# A nanobody against a Reichenbachiella cupin

The target was a cupin from Reichenbachiella, possibly a single domain of a larger protein.

Target sequence: MKTAINQAIWTELLESDKPVVKVIEKSENLRILGIGLKQGVILTEHQTPYVTKLVLVEGEVEYEQGETKYLLRKFDELDIPVNIKHQVTSLSNSLFVLIQELSTDK

Starting nanobody, 116 residues: QVQLQESGGGLVQPGGSLRLSCAASGDISDIILSGWYRQSPGKQRELVATIDNDGNADHVYSVKGRFTISRENAKNAWYLQMNSLKPEDTGVYYCHADPLHGERSWGQGTQVTVSS

Predicted structure:
Amino acid sequence: MKTAINQAIWTELLESDKPVVKVIEKSENLRILGIGLKQGVILTEHQTPYVTKLVLVEGEVEYEQGETKYLLRKFDELDIPVNIKHQVTSLSNSLFVLIQELSTDK
Amino acid sequence: QVQLQESGGGLVQPGGSLRLSCAASGDISDIILSGWYRQSPGKQRELVATIDNDGNADHVYSVKGRFTISRENAKNAWYLQMNSLKPEDTGVYYCHADPLHGERSWGQGTQVTVSS
Repeated sequence: MKTAINQAIWTELLESDKPVVKVIEKSENLRILGIGLKQGVILTEHQTPYVTKLVLVEGEVEYEQGETKYLLRKFDELDIPVNIKHQVTSLSNSLFVLIQELSTDK
Repeated sequence: QVQLQESGGGLVQPGGSLRLSCAASGDISDIILSGWYRQSPGKQRELVATIDNDGNADHVYSVKGRFTISRENAKNAWYLQMNSLKPEDTGVYYCHADPLHGERSWGQGTQVTVSS
């Protein structure tokens, strides 16, 4: 079935000074998030316990991890290490997807 | 840190109804998905239903049409309305909160028993 979650994220990010976050898919072992950042908006420093792949769908972002910085452009992929602090700064209106492997109570 | 408190469990006859409540406190601004799991005797904990901040709900097949998850953002609470209860619905029900950052949070569990 066709859905419009990423389109909704894109529409909302144009009017938001904060990250727009929506759940694209959730199952027992998997979470897929869509994240929209208007130019200049920051997904501020955080970490995740989940094995995560970032896929940039539109725009440009700067990913920072410690002293390391990566410029990511449309269709770039990045593996985000578990439990390591990072942040994402939007350089132009951007949308990216996080694909996360969840662990249940173990 | 998010703290979760369940209520509403109990003993009910087959065909009956219960409404479970989960109240969230602490740093709740980071929650992006809320839900309920259950654990039947001798089985692993399993997902029952989820609801996101936009009110989009999802229910596992075995409870569709009988259970309804809902969320009350003003009270930082979500609910599981359980109708047409069956003995196989017996178990400990846990609310959970899934944050954007960090690990999931769980409540202590509330017992639901369906027997004649």

The site lay across target strands bearing nonpolar V21, V23, L33 and I35 and basic K22, K26 and R31, with loops around E28, H46 and Y50 alongside. Numbering ran sequentially along each chain, without an antibody scheme.

Every structure and every shift in binding described here was computed, and none was checked by experiment. Each step applied one or more swaps to the parent, meaning the best design so far, and only an improvement replaced it.

## CDR3 opposite target K26

Step 1 was D98A, in the binder's CDR3, where the aspartate formed a salt bridge with target K26. The modelled interface deteriorated. The variant could not be placed reliably, perhaps because alanine had no charge to offer the lysine.

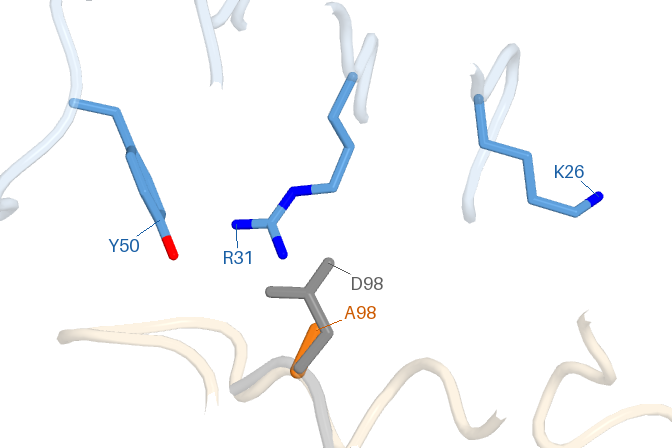
Close-up of D98A with target K26, R31 and Y50, showing the old side chain in gray, the new one in orange and target residues in blue. Throughout, dashed lines are the polar contacts of just the one model drawn; only those that persist from model to model count as bonds in the text.

Step 2, R104Q, replaced a CDR3 arginine that sat close to the likewise positive target K26. The modelled interface improved, and this variant became the parent. Q104 hydrogen-bonded to K26 and made a backbone hydrogen bond with target Y50, while binder D54 came near target E12. A neutral polar partner probably relieved repulsion at the lysine.

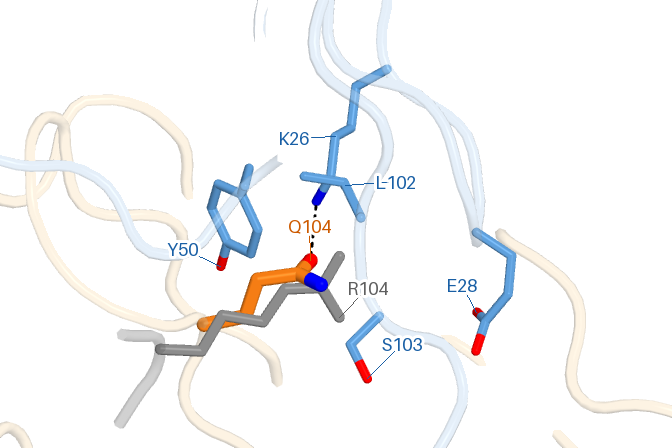
R104Q with target K26, E28, Y50, L102 and S103.

In this parent, binder D98 lay against target K26 and R31 and formed salt bridges with both. Step 3 lengthened it with D98E, and the modelled interface held about level. Glutamate kept the bridges, suggesting that either acid could serve, although binder I32 lost touch with target V23 and Q104 lost its bond to K26.

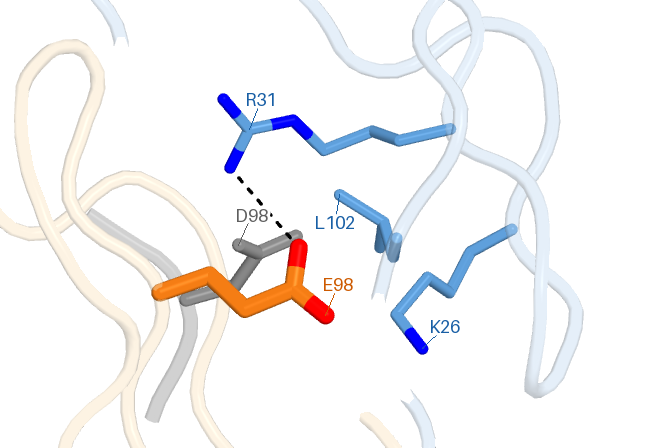
D98E with target K26, R31 and L102.

## CDR1, CDR2 and the flank of CDR3

Step 4 was L33M/Q104F. The binder's L33, in CDR1, rested on target V23 and K26, and Q104 bonded to K26 and Y50. Together the swaps made the modelled interface deteriorate. M33 retained only V23, while F104 traded the K26 hydrogen bond for packing against target K26, R31 and L102. Either loss at the lysine might have been responsible.

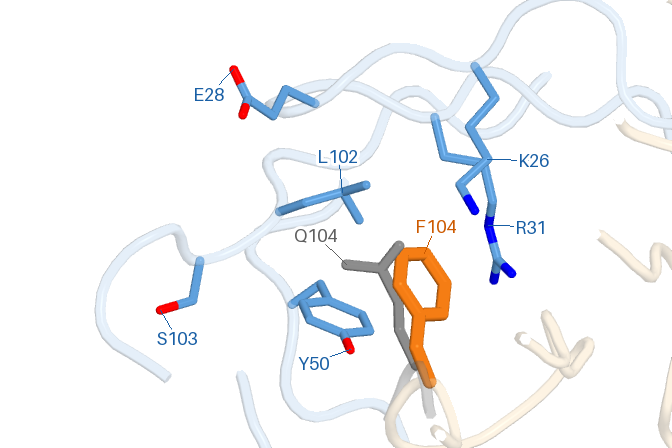
Q104F among target residues including K26, R31, Y50 and L102.

Step 5, D54W/H101S, changed a CDR2 aspartate paired with target K22 and a CDR3 histidine lying against target H46. The modelled interface deteriorated sharply, and no dependable pose emerged. Lost charge, added bulk and reduced packing were all plausible causes.

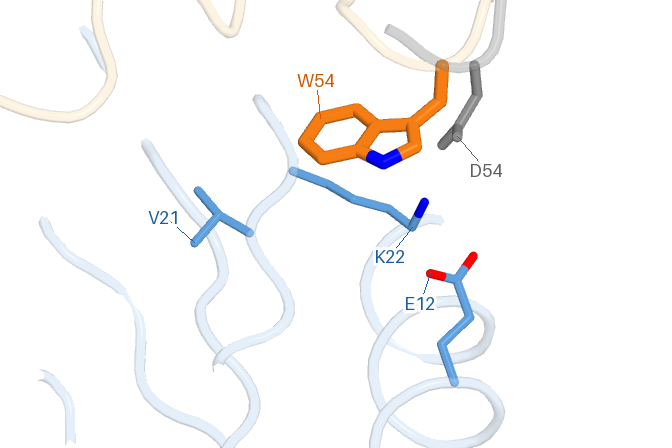
D54W laid onto the parent's pose, with target E12, V21 and K22.

In step 6, G102S/Q104R altered a CDR3 glycine that grazed target P49 and Y50, and the glutamine bonded to K26 and Y50. The modelled interface deteriorated. Serine still only brushed the target, and arginine put positive charge back beside K26, a likely penalty given step 2.

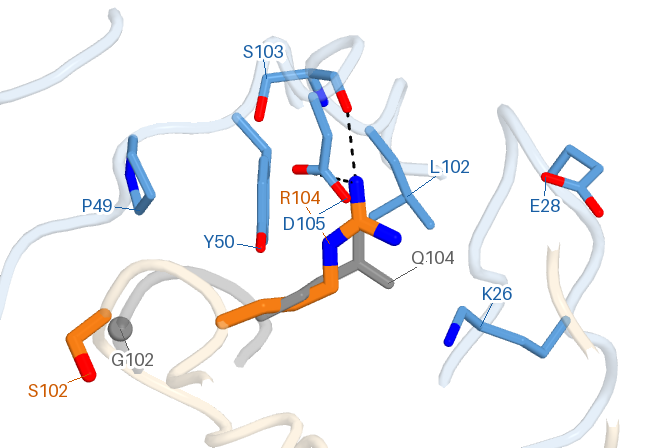
G102S/Q104R with nearby target residues including K26, P49 and Y50.

## CDR3 along target R31

Step 7, L100A, shortened a leucine that contacted target V21 and made a backbone hydrogen bond to R31. Here the modelled interface deteriorated. The backbone bond survived, but the V21 contact disappeared, as did binder D98's packing on R31. Alanine was probably too small to cover this nonpolar surface.

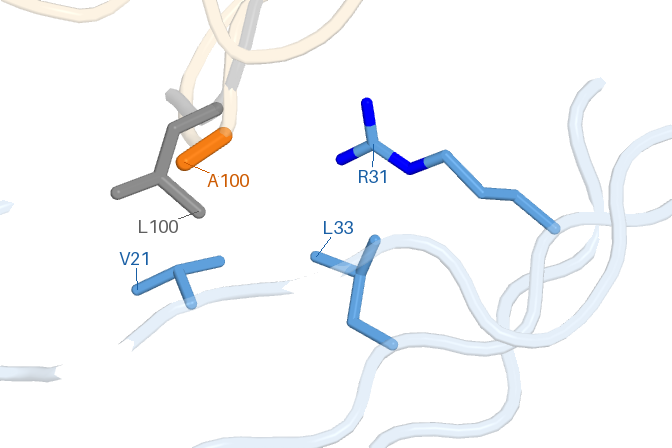
L100A with target V21, R31 and L33.

Step 8, D98Q, put an amide in place of the acid bridging target K26 and R31. The modelled interface deteriorated. Glutamine touched both and hydrogen-bonded to R31, but the salt bridges were gone. Since similarly sized glutamate had been tolerated, charge seemed to be what mattered.

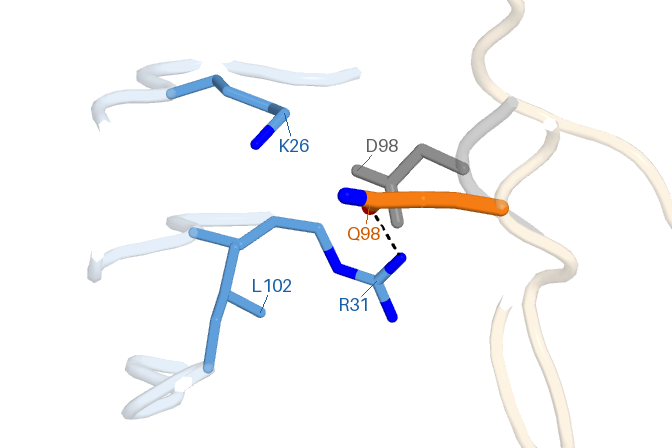
D98Q with target K26, R31 and L102.

Step 9, D98E/G102K, changed that same bridging aspartate and the glycine skimming target P49 and Y50. The modelled interface was essentially unchanged, so the parent stayed. E98 kept the salt bridges and K102 made a backbone hydrogen bond to Y50, while binder I32 and Q104 lost the same contacts as in step 3.

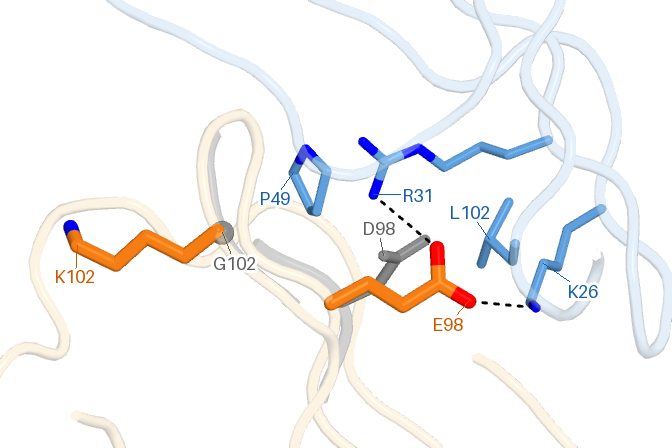
D98E/G102K with target K26, R31, P49 and L102.

## Target V23 and the loop at P49

Step 10 brought L33S to the CDR1 leucine resting on target V23 and K26. A large deterioration of the modelled interface followed, leaving the binder's position uncertain. Small, polar serine presumably could not cover the valine and the lysine's hydrocarbon stem as leucine had.

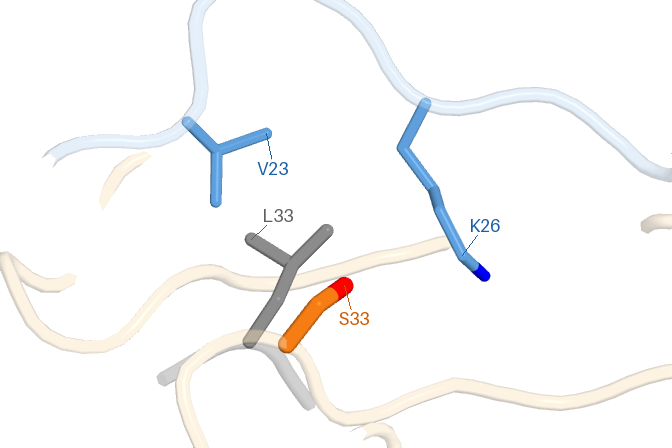
Binder L33S with target V23 and K26.

Step 11, E103Q, neutralized a CDR3 glutamate lying against target P49. The modelled interface neither improved nor deteriorated appreciably, and the swap was not kept. Glutamine preserved that contact and added a hydrogen bond to target S103, so the charge appeared dispensable.

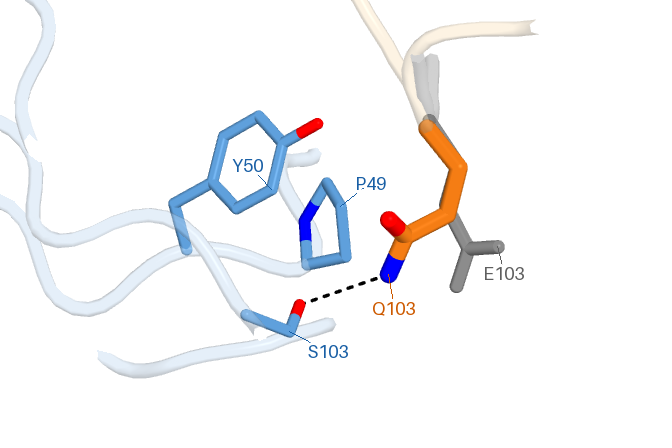
Binder E103Q with target P49, Y50 and S103.

In step 12, G102F put a ring on the glycine at the edge of target P49 and Y50. The modelled interface deteriorated. The binder shifted, and phenylalanine made only glancing contact with Y50. As lysine had been tolerated alongside D98E, the trouble may have been the rigid ring more than size alone.

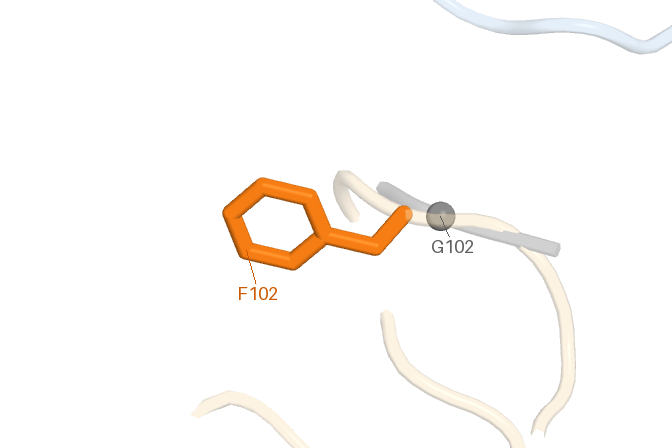
G102F, with no target residue near enough to draw.

## The middle of CDR3

Step 13 was L100F/H101L. The leucine touched target V21 and bonded through its backbone to R31, and the histidine lay on target H46. The modelled interface improved, and both swaps entered the parent. F100 kept the old contacts and also reached target L33, I35 and L43, while L101 stayed on H46 and binder Q104 lost its backbone bond to Y50. Fuller coverage of the nonpolar patch was a plausible reason, although neither swap was tested alone.

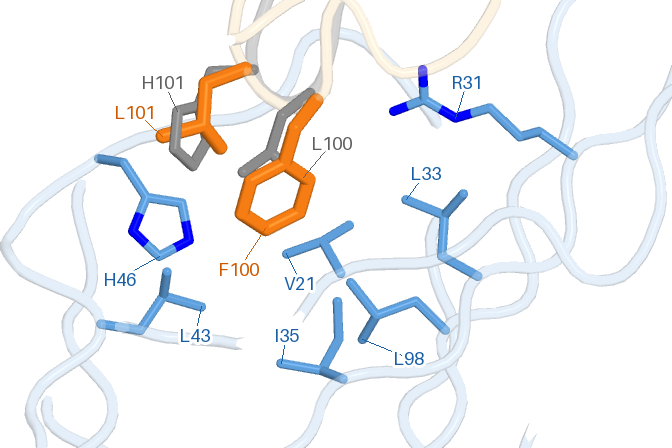
L100F/H101L with target V21, R31, L33, I35, L43, H46 and L98.

Step 14, F100Y, added a hydroxyl to the ring seated among target V21, L33, I35 and L43. With it, the modelled interface deteriorated. Tyrosine held V21 and L43 but lost L33, I35 and the backbone bond to R31, although binder Q104 gained contact with target Y50. The hydroxyl probably fitted poorly in such oily surroundings.

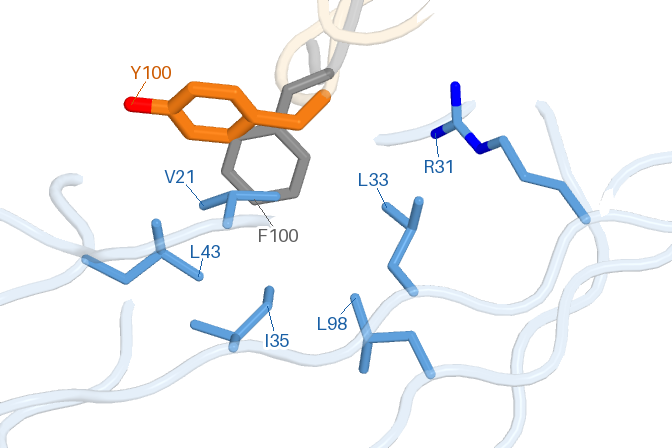
F100Y with target V21, R31, L33, I35, L43 and L98.

Step 15, P99F, replaced a proline whose backbone hydrogen-bonded to target R31. The modelled interface improved, giving a new parent. F99 made just the same bond, but neighbouring F100 now reached target L98. Meanwhile binder I32 left target L33, and binder D58 approached the like-charged target E25. The benefit may have been indirect, with the loop settling differently once free of proline's constraint.

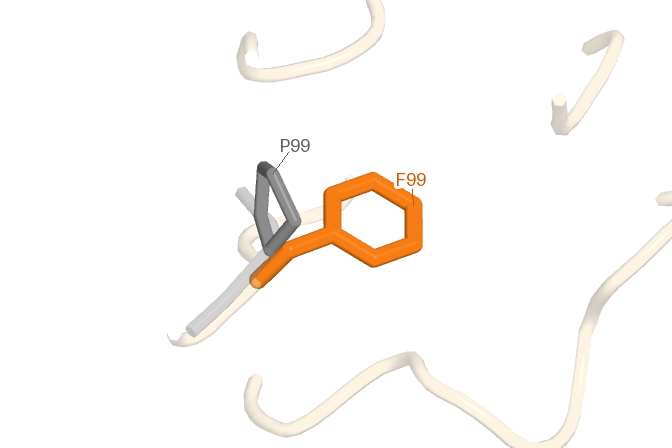
P99F, with no target residue close enough to show.

## CDR2 and the strand carrying target K22

Step 16, D52T, changed a CDR2 aspartate that had no consistent contact with the target. The modelled interface deteriorated markedly. Threonine had none either, but contacts moved elsewhere: binder I32 lost target V21 and framework L47 lost its backbone bond to target E28, while binder R45 paired with E28 and binder H96 bonded to target K26. Local contacts did not explain the result, though D52 may have supported the binder's own shape.

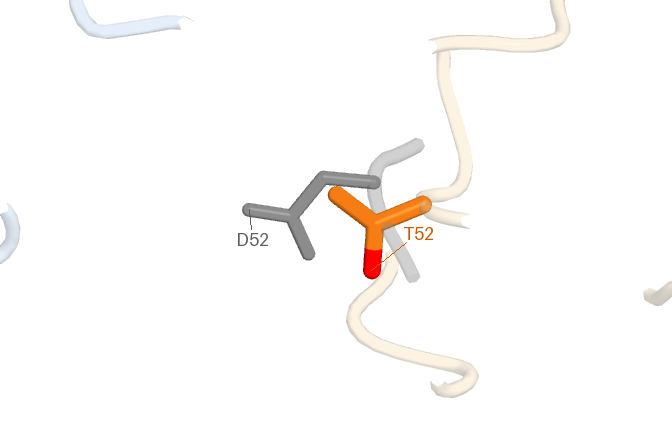
D52T, with no target residue within drawing range.

Step 17, A57T/D98E, combined a CDR2 position lacking any stable target contact with the aspartate bridging target K26 and R31. The modelled interface deteriorated severely, with no trustworthy placement. D98E had been harmless in an earlier parent, so the cause could have been A57T, the combination, or a poorer fit of glutamate in the altered CDR3.

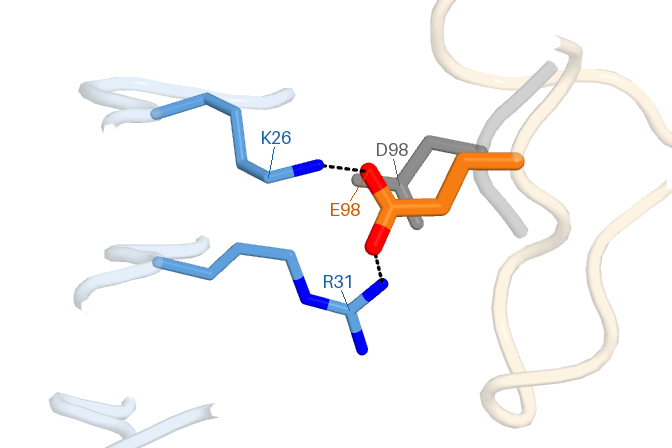
D98E with target K26 and R31.

Step 18 was I32R/L101Y. The CDR1 isoleucine sat on target V21 and V23, and the CDR3 leucine on target H46. The deterioration of the modelled interface was large, and the pose was unresolved. Charge against the valines was a plausible cost, but the tyrosine's share could not be separated.

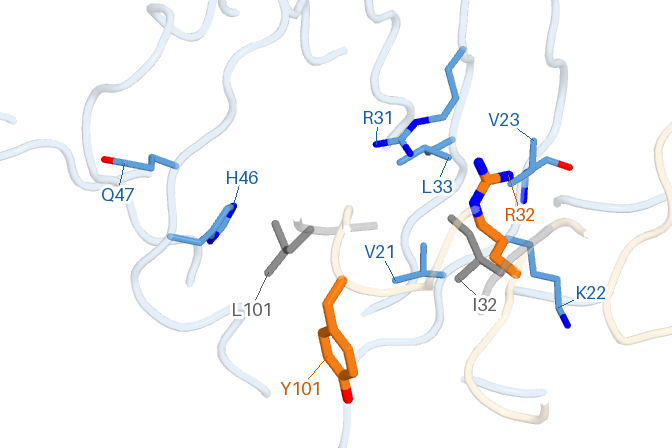
I32R/L101Y laid onto the parent's pose, with target residues including V21, V23 and H46.

Step 19, D54N, changed the aspartate that formed a salt bridge with target K22 near E12. The modelled interface deteriorated greatly, and no reliable pose was found. Because asparagine preserved size while removing charge, attraction to K22 apparently outweighed any repulsion from E12.

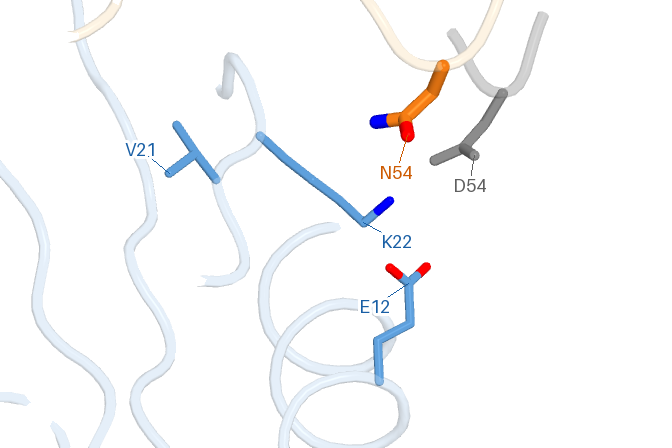
D54N with target E12, V21 and K22.

## The whole interface

The best design came from step 15 and carried P99F/L100F/H101L/R104Q. Its modelled interface was greatly improved over the start, though predicted with only moderate confidence.

Final sequence: QVQLQESGGGLVQPGGSLRLSCAASGDISDIILSGWYRQSPGKQRELVATIDNDGNADHVYSVKGRFTISRENAKNAWYLQMNSLKPEDTGVYYCHADFFLGEQSWGQGTQVTVSS

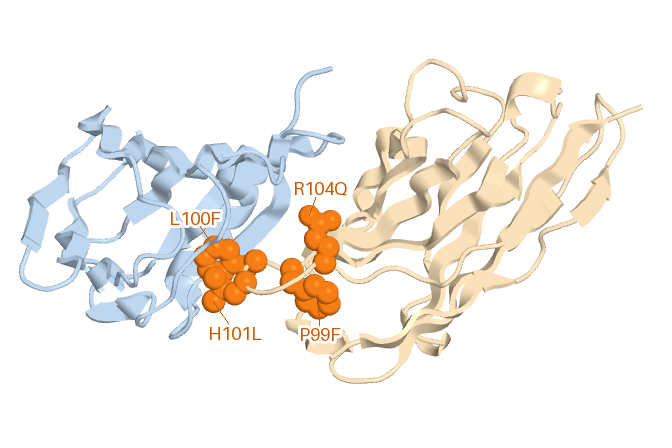
The final complex, with the target in pale blue, the binder in pale orange and side chains that differ from the start as orange spheres.

The predictions favored a binder with acids facing the target's basic residues: aspartate at 54 for K22, and an acid at 98 for K26 and R31, with aspartate the safer choice. They also favored nonpolar coverage, with binder I32 and L33 over target V21, V23 and K26, and phenylalanine at 100 on the patch around target I35, accompanied by leucine at 101 against H46. Phenylalanine was preferred to proline at 99, and neutral glutamine to arginine at 104, while 103 accepted acid or amide.

They argued against removing the charge at binder positions 54 or 98, shrinking 33 or 100, adding a hydroxyl to the ring at 100, placing phenylalanine at 102, or setting a positive charge beside target K26. They also favored keeping binder D52, even though it made no lasting contact with the target.